# A nanobody against the ribosomal processing protease Prp

Prp is a cysteine protease of Bacillota bacteria that trims the precursor of a ribosomal protein.

Target sequence: MVSILIKRDLSGLLCGFTCSGHADYSDKGFDIVCSGISALTQTTLLALNQLVDLELQVEAEPKTGFLDCKWSPDDPLKQAQADLLVGAMRLGLSEIQKLYPKNLKLLEVEV

The binder was a 113-residue nanobody, numbered sequentially rather than by an antibody scheme.

Starting sequence: EVQLVESGGGVVQPGGSLRLSCVASRIVFRYSQFAWYRQTPGNQRDWLATIKIAGGTKYADSVKGRFTVSRDNAKNTVYLQMNSLRPEDTALYYCRDKGHDYWGQGTLVTVSS

The site on Prp ran from a helix (Q42, L45, L46, N49, Q50) through an acidic loop (D53 to L56) into a strand (Q57 to A60), with L67 on another strand. All structures and changes in binding were computed, not measured. Each mutant was built on and compared with the baseline, the best design up to that point.

## The helix and strand contacts

The first mutant was Y31F+Q33R, both in CDR1. Y31 had packed against target L45, V58, A60 and L67, while Q33 hydrogen-bonded to target N49 and touched E55. Predicted binding was greatly reduced, and no reliable complex emerged. Either the missing hydroxyl or the longer, charged arginine could have been responsible.

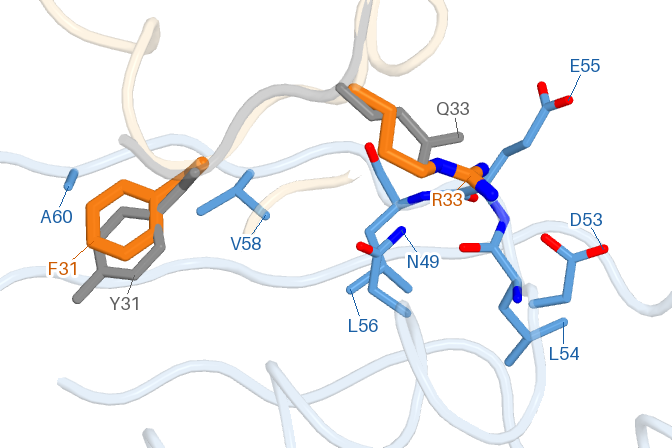
Y31F+Q33R overlaid on the baseline pose near target N49, E55, V58 and A60, with old side chains gray, new ones orange and target residues blue. These views use one predicted model apiece and draw its polar contacts as dashes; the text goes by what most predictions agree on, which may be fewer bonds.

In CDR3, H100F replaced a histidine that lay against target Q57 and hydrogen-bonded to E59. Predicted binding was sharply reduced, with no dependable pose. Phenylalanine cannot make that hydrogen bond, which may have mattered in this background.

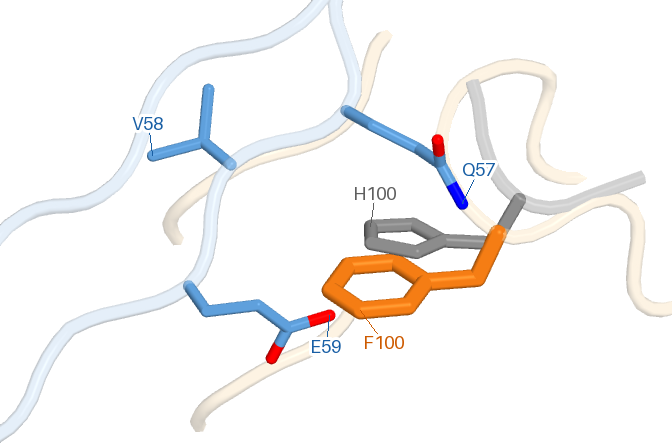
H100F overlaid on the baseline pose beside target Q57, V58 and E59.

I53F+G55S altered CDR2. I53 had nestled against target L45, L46 and N49, with a backbone hydrogen bond to N49, while G55 only grazed Q50. Predicted binding was much reduced and the placement became uncertain. The ring may have fitted poorly against the helix, though the serine's effect could not be separated.

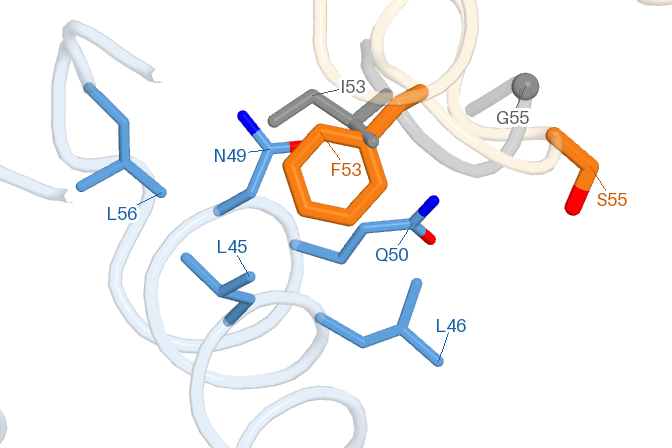
I53F+G55S near target L45, L46, N49 and Q50.

G56E+H100S changed a glycine that brushed target Q50 and the histidine facing Q57 and E59. The result was a large reduction in predicted binding, without a trustworthy pose. Serine probably covered less of the strand, and glutamate added negative charge to an acidic site.

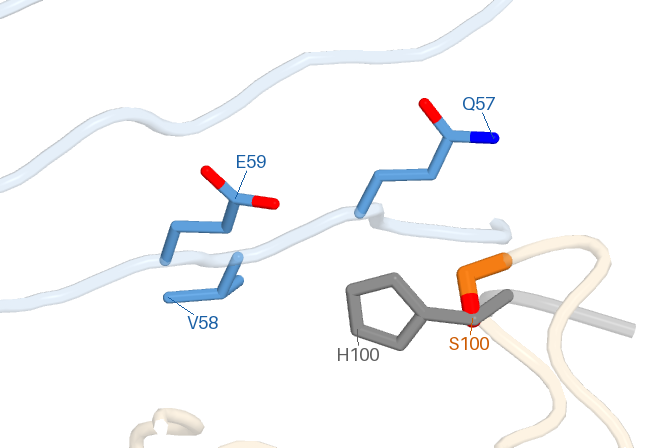
H100S beside target Q57, V58 and E59.

I53Y+H100R enlarged both the isoleucine on the target's L45 and L46 and the histidine on its strand. Predicted binding was strongly reduced, and the model found no convincing arrangement. Arginine could in principle have paired with target E59, but any benefit was hidden in the combination.

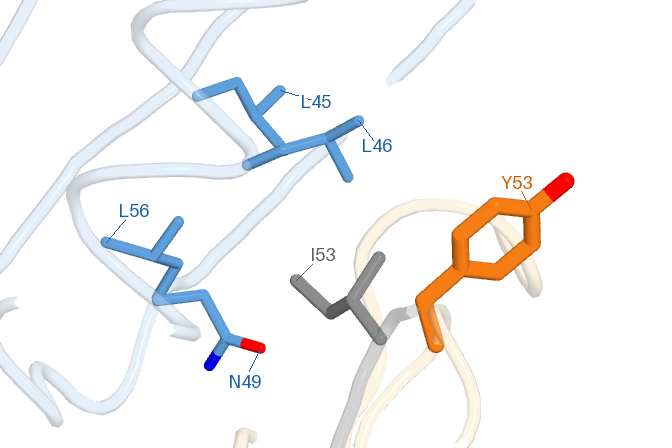
I53Y overlaid on the baseline pose near target L45, L46 and N49.

I53P+G56S replaced the same helix-facing isoleucine and the glycine near target Q50. Here too, predicted binding was heavily reduced and the pose unreliable. Proline restricts the backbone and lacks an amide hydrogen, so it may have disturbed the backbone bond to target N49.

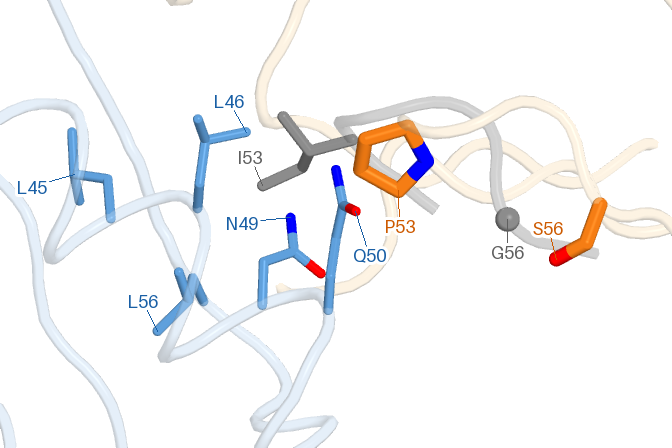
I53P+G56S near target L45, L46, N49 and Q50.

## Around target N49

Q33I removed the amide that hydrogen-bonded to target N49 and rested against E55. Predicted binding was greatly reduced, leaving no credible pose. This single substitution suggested that position 33 needed a hydrogen-bonding group, which isoleucine lacks.

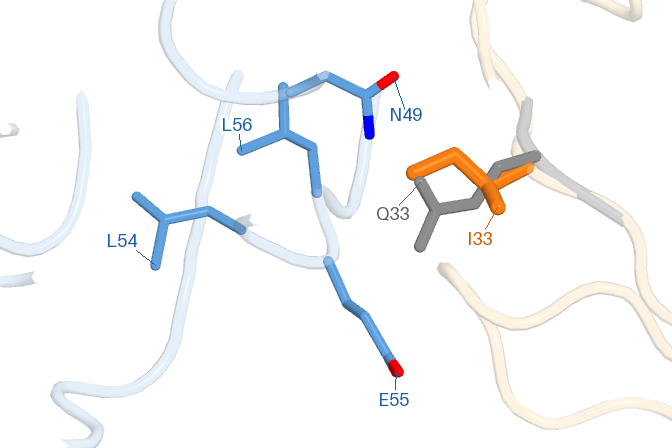
Q33I overlaid on the baseline pose near target N49 and E55.

Q33E turned that same amide, the partner of target N49, into a carboxylate. Predicted binding was improved, and Q33E entered the baseline. E33 kept the hydrogen bond, and binder K52 gained one to the backbone of N49. Glutamate is close to glutamine in shape and is a strong acceptor, which apparently outweighed its proximity to the like-charged target D53.

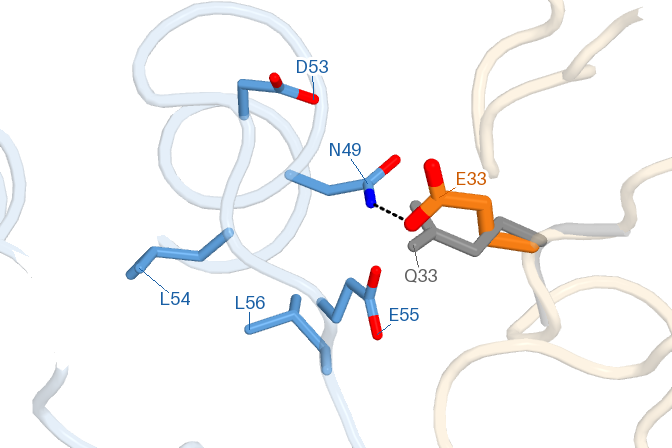
Q33E near target N49, D53 and E55.

R26L+Y31F combined a CDR1 arginine that had no steady target contact with the tyrosine packed against target L45, V58, A60 and L67. Predicted binding was reduced by a wide margin, and no firm pose remained. Both mutants carrying Y31F had now lost heavily, hinting at a role for the hydroxyl, although neither isolated it.

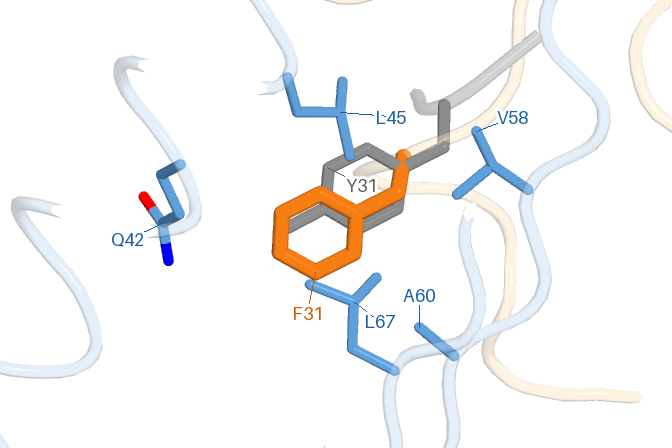
Y31F near target Q42, L45, V58, A60 and L67.

E33M replaced the glutamate bonded to target N49 and close to D53. Predicted binding was sharply reduced, with the nanobody's position unresolved. Methionine is flexible and uncharged but hydrogen-bonds poorly, so the contact with N49 seemed to matter more than relief from repulsion.

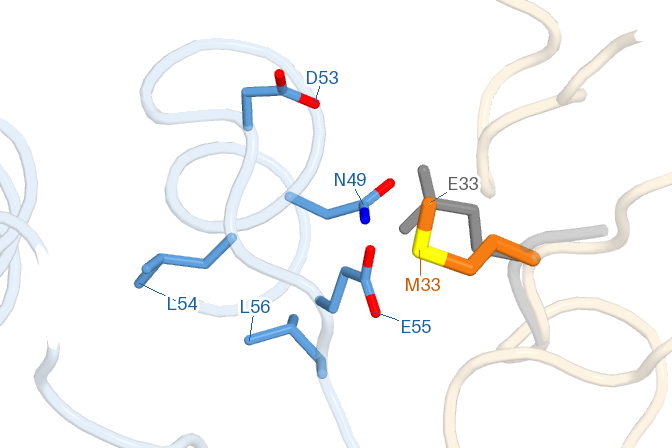
E33M near target N49, D53 and E55.

## The acidic loop and its flanks

G56L+K98G changed the glycine grazing target Q50 and a CDR3 lysine that packed and formed a salt bridge with target E55. The pair improved predicted binding and was carried forward. L56 packed against Q50, G98 hardly reached E55, and binder R96 took over the salt bridge. E33 now lay near target E55 rather than D53. Extra packing and the exchange of charged partners may both have helped.

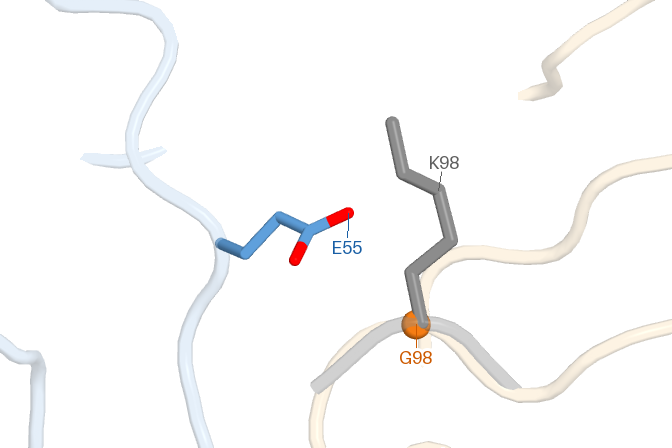
K98G beside target E55.

K52R modified the CDR2 lysine that lay against target N49 and formed a salt bridge with D53. Predicted binding was greatly reduced, and no reliable pose was found. Since the charge was preserved, arginine's broader tip probably did not fit.

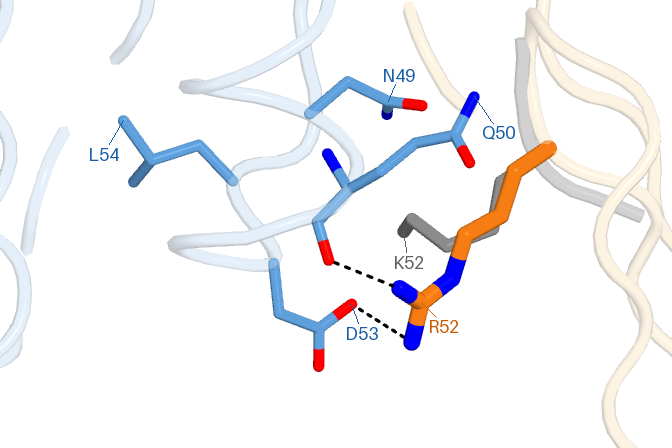
K52R near target N49, Q50 and D53.

L56Y+R96K replaced the leucine on target Q50 and the arginine paired with E55. Predicted binding was reduced. Y56 still packed against Q50, but K96 made no lasting contact. Binder I53 also left target L45, while binder V28 met target E59. The shorter lysine may have been unable to reach E55, though the tyrosine could also have shifted the fit.

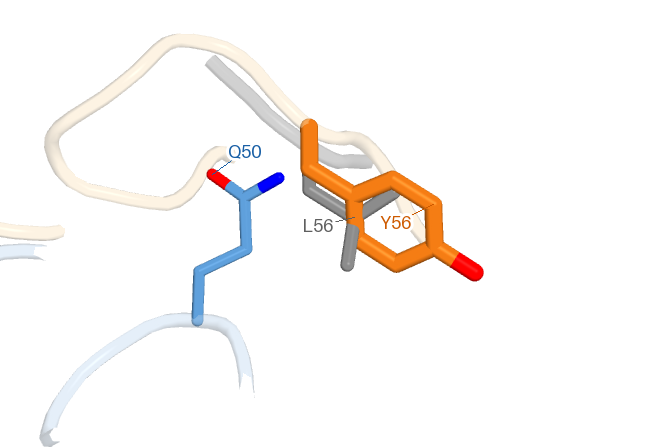
L56Y beside target Q50.

K52Y put an aromatic ring in place of the lysine contacting target N49 and D53. A large reduction in predicted binding followed, with no dependable complex. Together with K52R, this suggested that the position needed both positive charge and a slender shape.

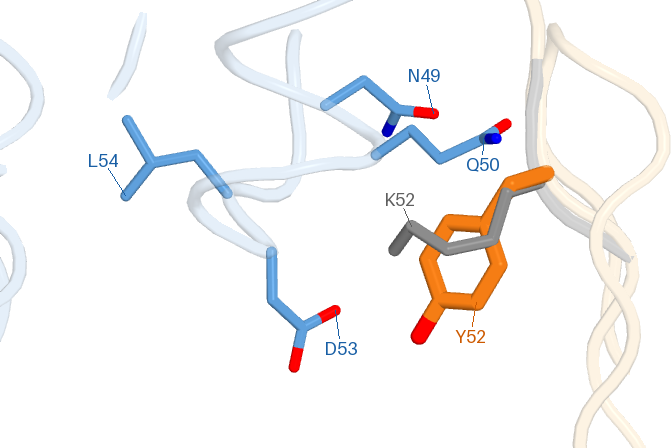
K52Y overlaid on the baseline pose near target N49, Q50 and D53.

## From the strand to the helix

V28W+H100I changed the CDR1 valine resting on target A60 and the histidine contacting Q57 and E59. Predicted binding was strongly reduced and the pose could not be trusted. Tryptophan may have been too bulky, or isoleucine a poor substitute for a flat ring.

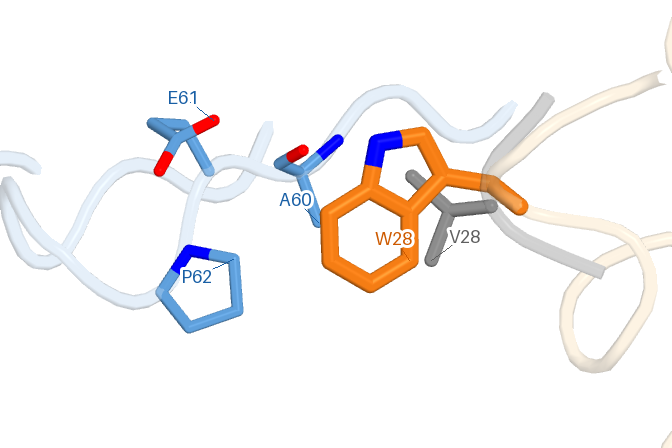
V28W near target A60, E61 and P62.

L56K+G98E placed charges where leucine had packed against target Q50 and glycine had skimmed E55. This mutant reduced predicted binding. K56 scarcely touched Q50, E98 sat near the like-charged E55, and binder R96 lost its salt bridge. Binder H100 met target V58 but lost its bond to E59. Repulsion and poorer packing were both plausible causes.

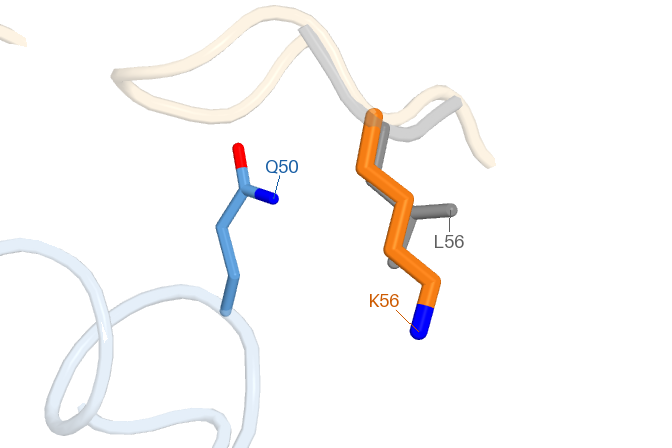
L56K beside target Q50.

V28T+H100F replaced the valine on target A60 and the histidine that touched Q57 and bonded to E59. Predicted binding was improved, and both substitutions joined the baseline. T28, shaped like valine but bearing a hydroxyl, hydrogen-bonded to the backbone of A60. F100 lay against Q57, and binder G99 gained a backbone hydrogen bond to Q57. H100F alone had done badly in the starting design, so the new bonds or the intervening substitutions may have compensated for losing the bond to E59.

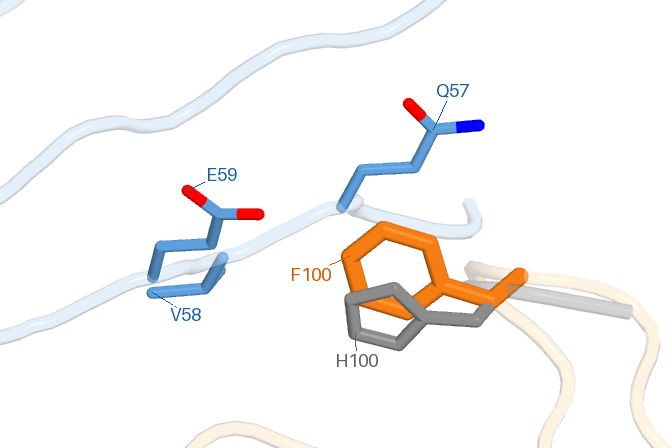
H100F beside target Q57, V58 and E59.

L56G+G98K restored the original residues in place of the leucine on target Q50 and the glycine near E55. Predicted binding was greatly reduced. G56 only brushed Q50, and K98 regained its salt bridge with E55 while binder R96 lost its own. Binder E33 no longer lay near E55. The reversal supported the value of L56 and G98 as a pair, without separating them.

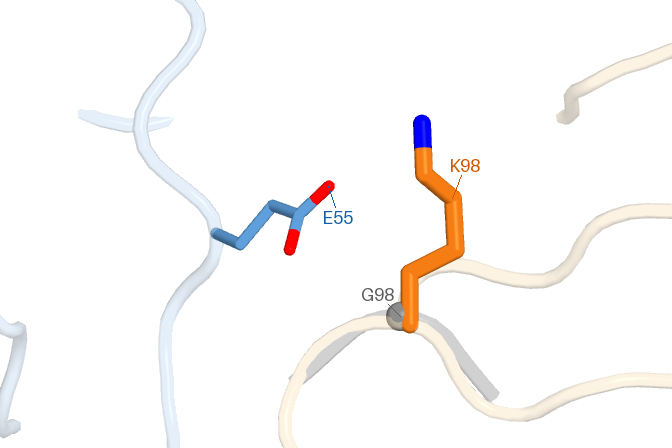
G98K beside target E55.

## The interface as a whole

The best design carried V28T+Q33E+G56L+K98G+H100F. Its predicted binding was greatly improved over the start, and its interface was modelled with confidence.

Final sequence: EVQLVESGGGVVQPGGSLRLSCVASRITFRYSEFAWYRQTPGNQRDWLATIKIAGLTKYADSVKGRFTVSRDNAKNTVYLQMNSLRPEDTALYYCRDGGFDYWGQGTLVTVSS

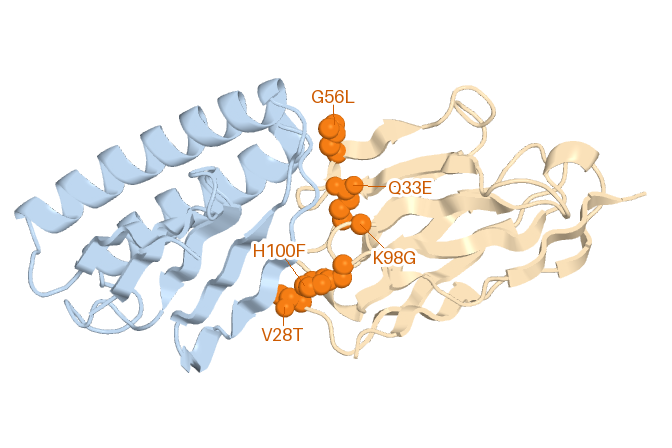
The final complex, with the target pale blue, the binder pale orange and side chains that differ from the start shown as orange spheres.

Along the target's helix, the predictions favored hydrophobic packing edged with hydrogen bonds. Binder Y31 covered target L45, V58, A60 and L67, and in the final model also hydrogen-bonded to Q42. Binder I53 covered target L45 and L46, and binder L56 rested on Q50. Position 33 needed a hydrogen-bonding partner for target N49, preferably glutamate, even with target D53 and E55 nearby.

At the acidic loop, the predictions favored well-placed positive charges: binder K52 and K58 for target D53, and binder R96 for target E55, with glycine at 98. On the strand, they favored binder T28 bonding to the backbone of target A60, together with binder G99 and F100 against Q57.

The clearest things to avoid were nonpolar residues at 33 and arginine or tyrosine at 52. Aromatics or proline at 53, phenylalanine at 31, tryptophan at 28, lysine at 96 and glutamate at 98 also appeared unfavorable, though each was tested only alongside another substitution.